# Building an Interface on a Mixed-Charge Surface: A Minibinder Worked Example

An arginine on a target helix sets the puzzle here. It carries a positive charge, yet an aspartate follows it directly and nonpolar side chains line the same helix. A binder must satisfy charge, hydrogen bonding and greasy surface within a small area.

The target is the zinc finger CGNR domain-containing protein from Actinomycetes, and the binder is an 87-residue minibinder. The structures and outcomes below are all a model's calculations; none is a laboratory measurement.

Target sequence: MLGADDAVTGALLVRGWPARPLVDQPLGIDLLNTRYLIGGAAYDLLDHDDLTEAWLADRELASARPVPRQPLREARDAVAAVIADPADHAALNALLEHGRLRLAVDGRGRVEHDDVADPRWRAAWACLRDFVAVREAAPDRVRKCANPECVLHFLDVSRTGRRLWCSMTACGNRLKARRHHSRVRGTS

Starting binder sequence: MRRFRLSDREVIRLIRAALRKLRGRRRSSQDYIRVRAPESGPVYYLYIFDADRIIISRLGRQSYLFEATNPRIRRLLRELLRLRLRR

Folding the sequences together gives this model.
């Protein structure tokens, strides 16, 4: 069975782009990580139709015509704003107006149907709804990496709930090594 | 798009599949465990905070909090946490 980023990985190889450094996050957080930095260079899946389609396909999200890059970017920005400042939720609320939840019941209890009339907003709205659900479930665990040279976000599932880095080995240790190297060598 | 909340039986099935995956030396990131149970069923992501709380997410669908009150589920989650060792 294909992994979480199989189509994305293939499309990145065709373009000669580096792999995403962090995958496997809940949908709303993974939307944030469609933009990433490698060696100071910025990469953004939402800049290209083929990369956006691959990202949607790996997440079983519906695409649209034209490929819904701009709705996804707007959703990404709205989520980032709320994580940076919970009071900064006006954009998120405005974008949530693209859809409604309809309640239903099946043999196992309550179910919810997404009702998003505009096909170009269906994937973005699904990302926003998932983000809201994750924030409700784990209010203080959705975080931006503390490395200022990193743009990634992650769900902190650590026992203490105090993880600062998207990956200690990939990001935390690099920041500590750079600070030490720069402090010792940069003045000479 | 339809949302599903899993029964305790379904959650037990997923956790047992996750345990088999970790015991089989199929390592994944500490952030999630990706499983199917049954093999023909949908893929789920399990984000495990402790033996009492997990987020269950169907791939590309809504995530939800599952609070474990069933002692069997709690025991299985403790074992899963113990095996989810990463460097």
């Amino acid at each position: 069975m294909l992994g979480a980023d199989d189509a994305v990985t293939g499309a990145l190889l065709v373009r000669g782009w580096p792999a995403r450094p962090l995958v496997d996050q809940p949908l709303g957080i993974d939307l944030l990580n469609t933009r990433y930095l490698i060696g100071g260079a910025a990469y953004d899946l939402l800049d290209h139709d083929d990369l956006t389609e691959a990202w949607l396909a790996d997440r079983e999200l519906a695409s649209a015509r034209p490929v819904p890059r701009q709705p996804l970017r707007e959703a990404r920005d709205a989520v980032a704003a709320v994580i940076a400042d919970p009071a900064d939720h006006a954009a998120l609320n405005a974008l949530l107006e693209h859809g409604r939840l309809r309640l239903a019941v099946d043999g196992r209890g309550r179910v919810e149907h997404d009702d998003v009339a505009d096909p170009r907003w269906r994937a973005a709205w699904a990302c926003l709804r998932d983000f809201v659900a994750v924030r409700e479930a784990a209010p203080d665990r959705v975080r931006k990496c503390a490395n200022p040279e990193c743009v990634l976000h992650f769900l902190d599932v650590s026992r203490t709930g105090r993880r600062l880095w998207c990956s200690m080995t990939a990001c935390g240790n690099r920041l500590k090594a750079r600070r030490h190297h720069s402090r010792v060598r940069g003045t000479s | 798009m339809r949302r599903f909340r899993l029964s305790d039986r379904e959650v037990i099935r997923l956790i047992r599949a996750a345990l088999r995956k970790l015991r089989g030396r199929r390592r994944s990131s500490q952030d999630y465990i990706r499983v199917r149970a049954p093999e023909s069923g949908p893929v789920y992501y399990l984000y495990i905070f402790d033996a009492d709380r997990i987020i269950i997410s169907r791939l590309g669908r809504q995530s939800y909090l599952f609070e474990a009150t069933n002692p069997r589920i709690r025991r299985l989650l403790r074992e899963l946490l113990r095996l989810r060792l990463r460097r």

The arginine is the target's Arg129, followed by Asp130. Ala133, Val134 and Ala137 continue the helix. Nearby lie a strand containing Glu112 and His113, a loop containing Asp24 and Pro26, and the strand residue Leu155. Each variant below is compared with the parent sequence, the best design reached so far.

## p.Arg3Trp and p.Ser63Leu

What p.Arg3Trp and p.Ser63Leu together do to binding is, by prediction, weaken it. In the parent sequence, the binder's loop residue Arg3 pairs backbone to backbone with the target's Glu112, though its charge lies close to that of Arg129. Trp3 has no lasting contact. On strand 4, Ser63 hydrogen-bonds to Asp130, whereas Leu63 packs on Ala133 instead. A likely reason is that leucine's nonpolar side chain cannot replace serine's hydrogen bond, but the two substitutions are not separated. The parent sequence stays as it was.

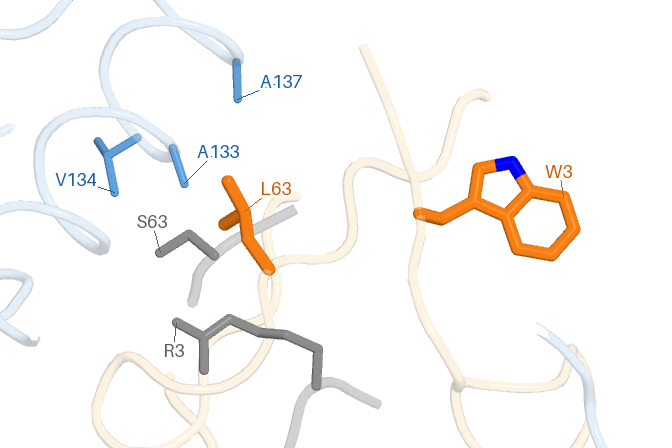
Close-up of p.Arg3Trp and p.Ser63Leu near the target's Ala133, Val134 and Ala137, with the old side chains in gray, the new ones in orange and the target's residues in blue. The close-ups each come from a single predicted structure, whose polar contacts are dashed; the text counts only contacts that most of the models share.

## p.Arg3Thr and p.Phe49Leu

If you make p.Arg3Thr and p.Phe49Leu in this binder, predicted binding to the target goes up. Thr3 keeps the backbone pairing with Glu112, and its side chain adds a hydrogen bond to that residue's backbone. On strand 2, Phe49 packs on the target's Ala138, Arg141, Leu155 and Val157; Leu49 keeps only Ala138. The binder's Met1 gains packing on Ala126 and backbone hydrogen bonds to Asp114 and Arg129. Removing a positive charge from beside Arg129 while keeping the pairing with Glu112 may help, although the share owed to each substitution is unknown. Both are carried forward into a new parent sequence.

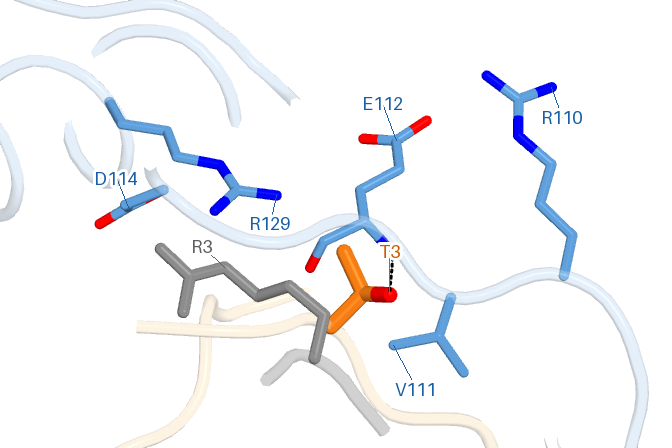
Close-up of p.Arg3Thr near the target's Arg110, Val111, Glu112, Asp114 and Arg129.

## p.Tyr32Asn, p.Tyr47Ala and p.Leu49Gln

Predicted affinity for the target after p.Tyr32Asn, p.Tyr47Ala and p.Leu49Gln: greatly reduced. Loop residue Tyr32 packs on Asp24 and hydrogen-bonds to it; Asn32 keeps only a hydrogen bond, now to the Asp24 backbone. On strand 2, Tyr47 packs on Pro26 and Leu155 and hydrogen-bonds to the backbone of Asp24, while Ala47 just grazes Leu155 and Val157. Gln49 makes only slight contact where Leu49 packed on Ala138. The loss of tyrosine's large aromatic surface at position 47 probably contributes, within a triple change that cannot be divided. The parent sequence is retained.

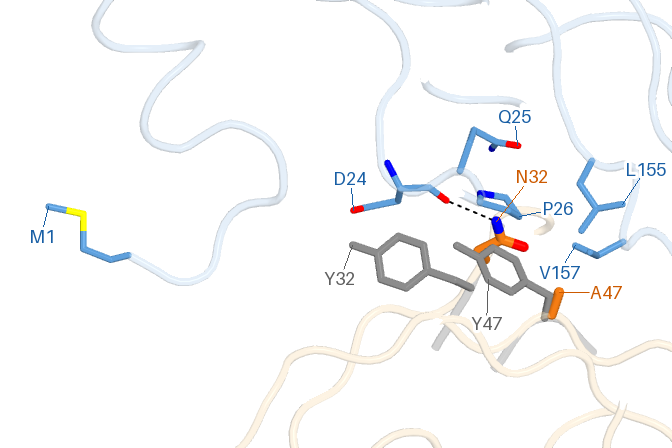
Close-up of p.Tyr47Ala and p.Tyr32Asn near the target's Met1, Asp24, Gln25, Pro26, Leu155 and Val157.

## p.Met1Lys, p.Arg2His and p.Leu49Gly

After p.Met1Lys, p.Arg2His and p.Leu49Gly, the binder is expected to show a large loss in affinity relative to the parent sequence. There, the binder's Met1 packs on Ala126 and hydrogen-bonds through its backbone to Asp114 and Arg129. Arg2 forms a salt bridge with Asp106 and packs on Val111 and His113, and Leu49 packs on Ala138. For the variant, the model finds no placement it trusts, so no new contacts can be read. Lysine may suit position 1 poorly because it brings positive charge near Arg129. None of the three substitutions is kept.

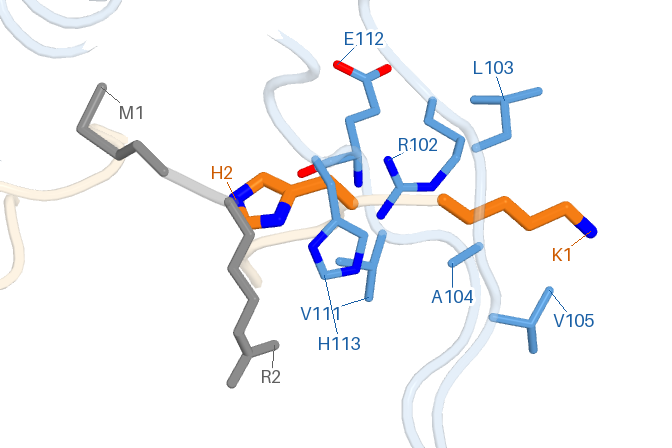
Close-up of p.Met1Lys and p.Arg2His, laid onto the earlier design's pose, near the target's Arg102, Leu103, Ala104, Val105, Val111, Glu112 and His113.

## p.Arg34Lys, p.Tyr47His and p.Gln62Glu

Following p.Arg34Lys, p.Tyr47His and p.Gln62Glu, predicted binding to the target is reduced. On strand 1, Arg34 packs on the target's Met1, but Lys34 only skims Gly3 and Ala4. His47 still packs on Pro26 and Leu155, without tyrosine's hydrogen bond to the Asp24 backbone. On strand 4, Gln62 hydrogen-bonds to Arg129 and packs on it; Glu62 forms a salt bridge there and also packs on Ala133. Glu62 lies close to Glu112 too, and repulsion between these like charges may offset the new attraction. The parent sequence remains unchanged.

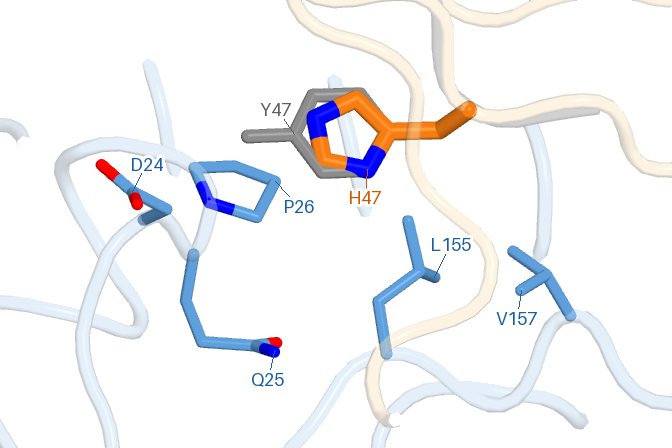
Close-up of p.Tyr47His near the target's Asp24, Gln25, Pro26, Leu155 and Val157.

## p.Met1Ser, p.Thr3Glu and p.Tyr47His

Adding p.Met1Ser, p.Thr3Glu and p.Tyr47His to the binder should make binding much weaker. Ser1 merely brushes His113, losing the packing and backbone hydrogen bonds of the binder's Met1. Glu3 has no lasting contact, so both of Thr3's links to Glu112 disappear. His47 again packs on Pro26 and Leu155 without the hydrogen bond to Asp24. A plausible factor is repulsion between Glu3 and the target's Glu112, though the three substitutions are tested only together. They are set aside.

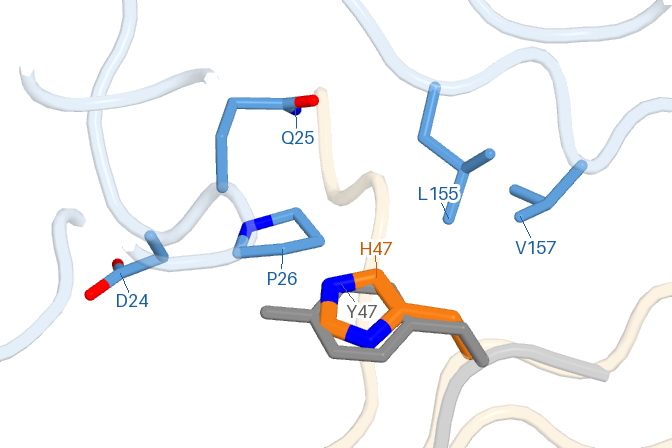
Close-up of p.Tyr47His, in the variant that also changes positions 1 and 3, near the target's Asp24, Gln25, Pro26, Leu155 and Val157.

## p.Glu10Asn and p.Val43Leu

What p.Glu10Asn and p.Val43Leu do to binding is, by prediction, weaken it. Glu10, on the binder's first helix, forms a salt bridge with Arg108; Asn10 has no lasting contact. Loop residue 43 does not hold the target as either valine or leucine. The likelier cause is therefore position 10, where neutral asparagine cannot replace glutamate's charge, but no variant isolates it. The parent sequence stands.

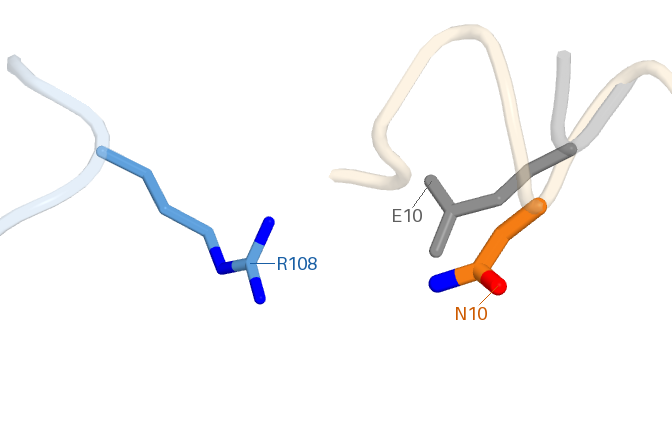
Close-up of p.Glu10Asn near the target's Arg108.

## p.Tyr45Phe and p.Gln62Gly

If you make p.Tyr45Phe and p.Gln62Gly in this binder, predicted binding to the target goes up. On strand 2, Tyr45 packs on the target's Leu2, whereas Phe45 packs on Asp24. Gln62 gives up its hydrogen bond to Arg129 and its packing there, and Gly62 only grazes Asp130. The binder's Met1 also loses its backbone hydrogen bond to Arg129. With more contacts lost than gained, the interface does not explain the improvement. Both substitutions enter the parent sequence.

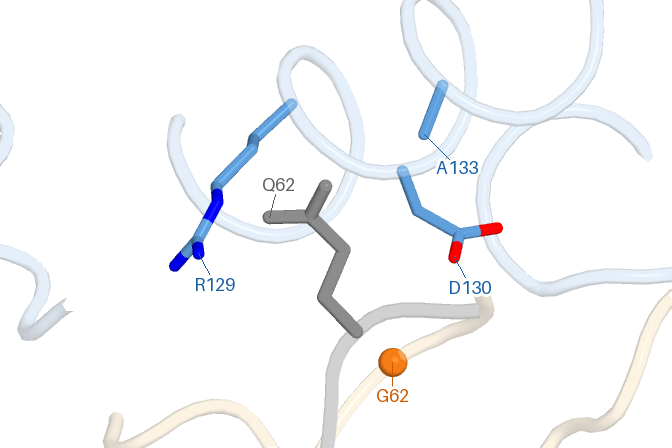
Close-up of p.Gln62Gly near the target's Arg129, Asp130 and Ala133.

## p.Ile55Thr and p.Leu65Lys

Predicted affinity for the target after p.Ile55Thr and p.Leu65Lys: greatly reduced. On strand 3, Ile55 packs on Val134 and Ala137; on strand 4, Leu65 packs on Ala137. The model gives no dependable placement for the variant, so its contacts are unknown. Introducing a polar and a charged side chain against this nonpolar helix face is a reasonable explanation, but the pair cannot be split. The parent sequence keeps Ile55 and Leu65.

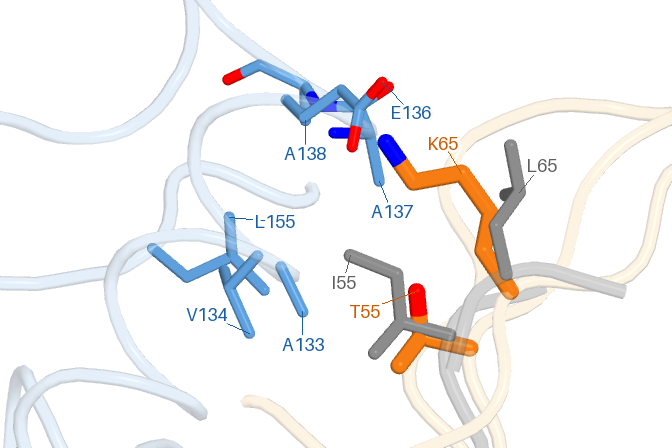
Close-up of p.Ile55Thr and p.Leu65Lys, laid onto the earlier design's pose, near the target's Ala133, Val134, Glu136, Ala137, Ala138 and Leu155.

## p.Tyr32Val and p.Gly60Val

After p.Tyr32Val and p.Gly60Val, the binder is expected to show near parity in affinity with the parent sequence. Val32 still packs on Asp24 but lacks tyrosine's hydrogen bond. Gly60, in a loop, only skims the target's Arg59 and Glu60; Val60 packs on Glu60 and Leu61, and its backbone hydrogen-bonds to Arg129. Leu49 meanwhile loses its packing on Ala138. These gains and losses may roughly cancel. Neither substitution is carried forward.

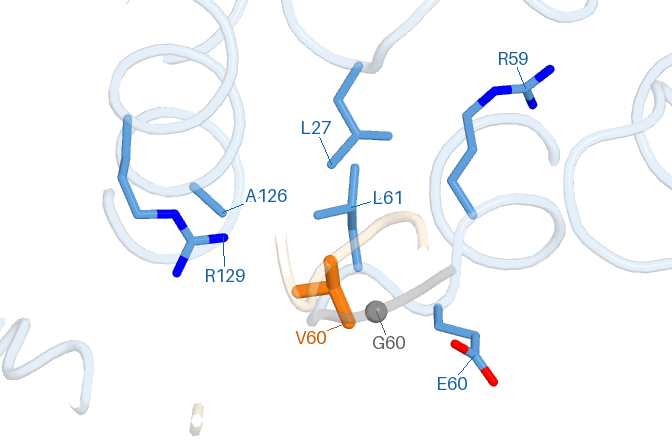
Close-up of p.Gly60Val near the target's Leu27, Arg59, Glu60, Leu61, Ala126 and Arg129.

## p.Glu10Arg and p.Ile55Arg

Following p.Glu10Arg and p.Ile55Arg, predicted binding to the target is greatly reduced. The parent sequence has the salt bridge from Glu10 to Arg108 and the packing of Ile55 on Val134 and Ala137. Again the model offers no pose worth reading for the variant. Both substitutions bring in positive charge, one where the partner is Arg108 and the other where the surface is nonpolar, and this mismatch may underlie the loss. The parent sequence is unaltered.

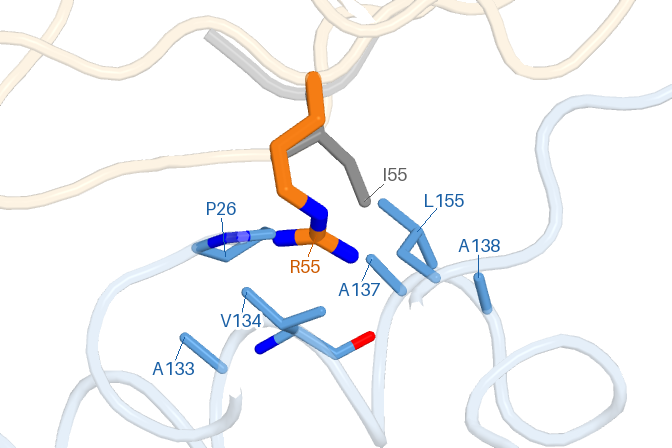
Close-up of p.Ile55Arg, laid onto the earlier design's pose, near the target's Pro26, Ala133, Val134, Ala137, Ala138 and Leu155.

## p.Ser7Met and p.Phe45Arg

Adding p.Ser7Met and p.Phe45Arg to the binder should make binding little different. Loop residue 7 touches Arg108 only lightly as serine or methionine. Phe45 packs on Asp24, while Arg45 just brushes Ala4 and Gln25. Elsewhere, Tyr47 gains packing on Val157, but the binder's Arg84 loses a hydrogen bond to that residue's backbone. The contacts give no clear reason for the near-even result. The parent sequence keeps Ser7 and Phe45.

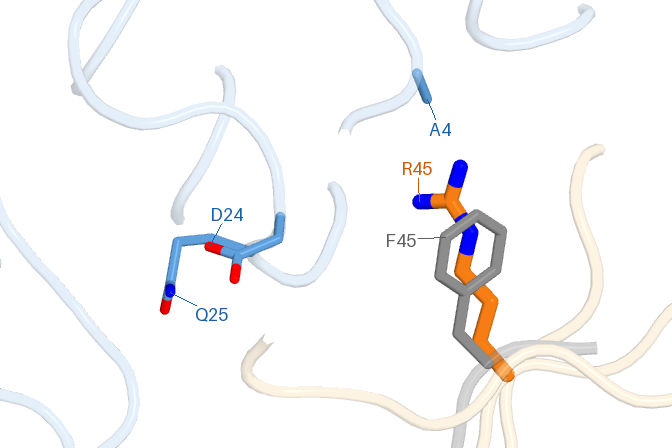
Close-up of p.Phe45Arg near the target's Ala4, Asp24 and Gln25.

## p.Leu49Asp and p.Ser63Arg

What p.Leu49Asp and p.Ser63Arg do to binding is, by prediction, weaken it greatly. Leu49 packs on Ala138 in the parent sequence, and Ser63 hydrogen-bonds to Asp130 through both backbone and side chain. No trustworthy pose emerges for the variant. Arg63 is opposite in charge to Asp130, so charge at that position does not explain the loss; arginine's much greater bulk might. The two substitutions are dropped together, their separate effects unknown.

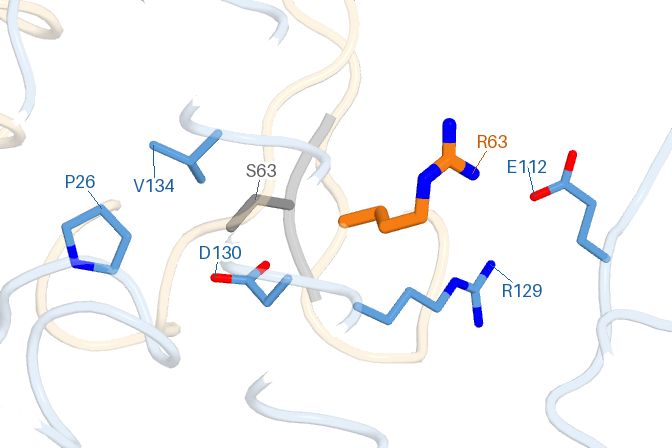
Close-up of p.Ser63Arg, laid onto the earlier design's pose, near the target's Pro26, Glu112, Arg129, Asp130 and Val134.

## p.Gln30Tyr and p.Ser63Met

If you make p.Gln30Tyr and p.Ser63Met in this binder, predicted binding to the target goes down sharply. Loop residue Gln30 has no lasting contact, and Tyr30 adds only a light touch on Val157. Met63 packs on Val134 but loses both hydrogen bonds to Asp130. Leu49 also lets go of Ala138, and Ile55 of Val134. Methionine's nonpolar side chain probably cannot repay the lost hydrogen bonding, though Tyr30 may also contribute. The parent sequence holds.

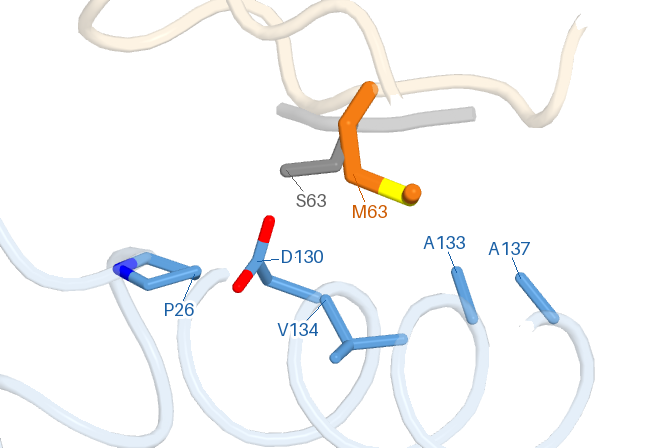
Close-up of p.Ser63Met near the target's Pro26, Asp130, Ala133, Val134 and Ala137.

## p.Tyr32Ser and p.Tyr47Phe

Predicted affinity for the target after p.Tyr32Ser and p.Tyr47Phe: essentially unchanged. Ser32 gives up packing on Asp24 but hydrogen-bonds to its backbone. Phe47 lacks the hydroxyl that lets Tyr47 hydrogen-bond to the Asp24 backbone, yet it packs on Asp24, Gln25, Pro26, Leu155 and Val157. Retained aromatic surface may compensate for the missing hydroxyl. The parent sequence keeps both tyrosines.

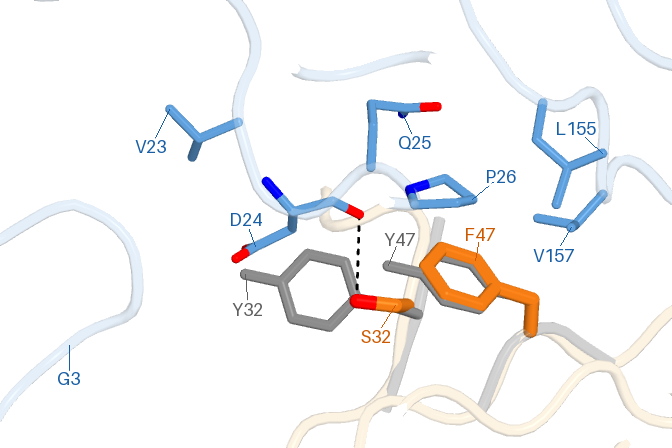
Close-up of p.Tyr47Phe and p.Tyr32Ser near the target's Gly3, Val23, Asp24, Gln25, Pro26, Leu155 and Val157.

## p.Arg2Ala, p.Leu59Lys and p.Gly60Ser

After p.Arg2Ala, p.Leu59Lys and p.Gly60Ser, the binder is expected to show a gain in affinity over the parent sequence. Ala2 keeps packing on His113 but gives up Arg2's salt bridge with Asp106. On strand 3, Leu59 packs on the target's Glu60; Lys59 forms a salt bridge with it and hydrogen-bonds to the backbone of Asp58. Ser60 adds hydrogen bonds with Arg59, Glu60 and Arg129, and the binder's Arg34 gains a salt bridge with Asp24. Lysine's charge complements Glu60, which may help, but the three substitutions arrive together. All are carried forward.

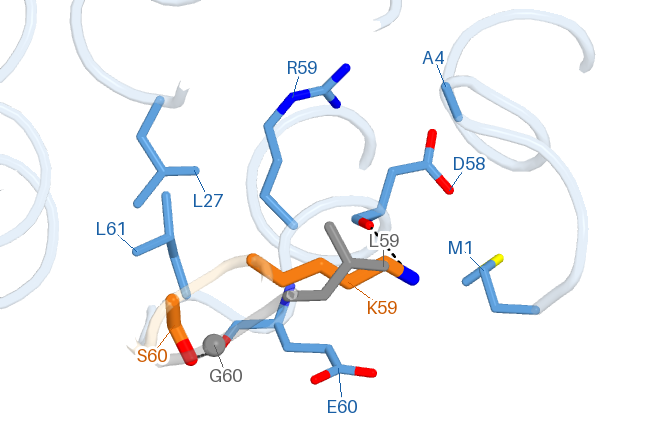
Close-up of p.Leu59Lys and p.Gly60Ser near the target's Met1, Ala4, Leu27, Asp58, Arg59, Glu60 and Leu61.

## p.Phe4Arg, p.Leu65Arg and p.Leu85Arg

Following p.Phe4Arg, p.Leu65Arg and p.Leu85Arg, predicted binding to the target is greatly reduced. Phe4 has no lasting contact; Arg4 forms a salt bridge with Asp106 but also crowds Arg108. Arg65 loses Leu65's packing on Ala137, and Arg85, in a loop, lies close to the target's Arg159. The whole pose shifts, and Thr3 loses its side-chain hydrogen bond to the Glu112 backbone. Like-charge repulsion at positions 4 and 85 may contribute, but the shift prevents a clean assignment. The parent sequence is kept.

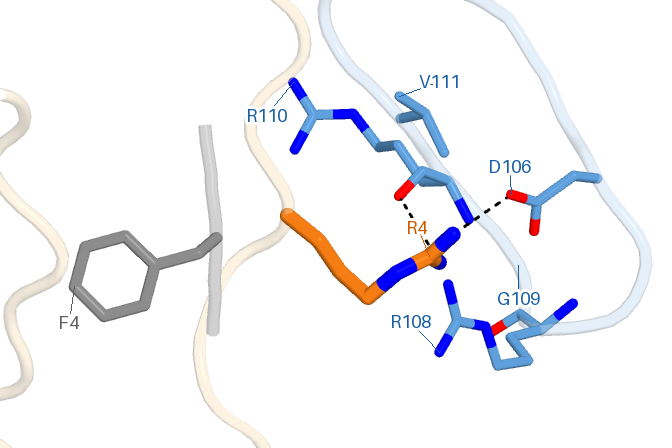
Close-up of p.Phe4Arg near the target's Asp106, Arg108, Gly109, Arg110 and Val111.

## The final design

The best design is therefore the parent sequence that already carries p.Arg2Ala, p.Arg3Thr, p.Tyr45Phe, p.Phe49Leu, p.Leu59Lys, p.Gly60Ser and p.Gln62Gly. Its predicted binding is far better than that of the starting design, and the model is confident of its interface.

Final binder sequence: MATFRLSDREVIRLIRAALRKLRGRRRSSQDYIRVRAPESGPVYFLYILDADRIIISRKSRGSYLFEATNPRIRRLLRELLRLRLRR

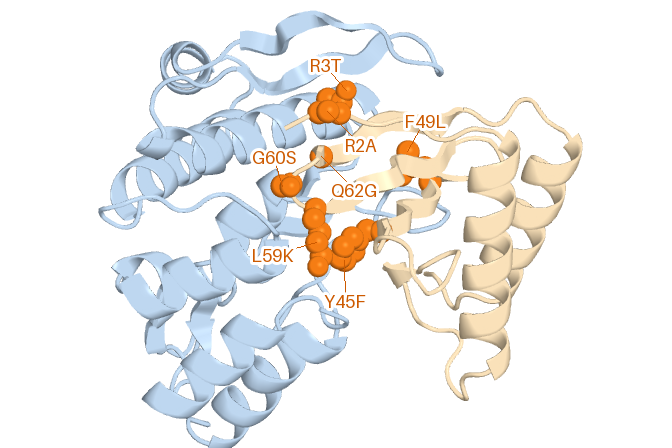
The whole final complex, with the target in pale blue, the binder in pale orange and the side chains that differ from the start as orange spheres.

## What this target wants from a binder

The predictions favor a binder that matches each patch of this surface in kind. Against the helix face formed by Val134 and Ala137, they favor nonpolar side chains at binder positions 55 and 65; every variant with a polar or charged residue there falls far behind. Beside Asp130, they favor a small serine at position 63, since leucine, methionine and arginine all appear in weaker variants. These substitutions always have partners, so the lessons are strong hints rather than isolated effects.

Along the Glu112 strand, threonine at position 3 keeps the backbone pairing, while tryptophan and glutamate lose it. Near Pro26 and Leu155, position 47 appears to need an aromatic side chain with a broad surface: tyrosine and phenylalanine come out level, whereas alanine and histidine occur only in weaker variants. Positions 32 and 45 look more tolerant.

Charge is best placed opposite its complement. The predictions favor glutamate at position 10 facing Arg108, and the final design has lysine at 59 facing Glu60 and arginine at 34 facing Asp24. A new salt bridge is no guarantee, however: Glu62 and Arg4 each gain one in variants that fare worse, and each also sits near a like charge. What to avoid, then, is charge against the nonpolar helix face, like charge beside like, and the loss of hydrogen bonds to Asp130 in exchange for a little extra packing.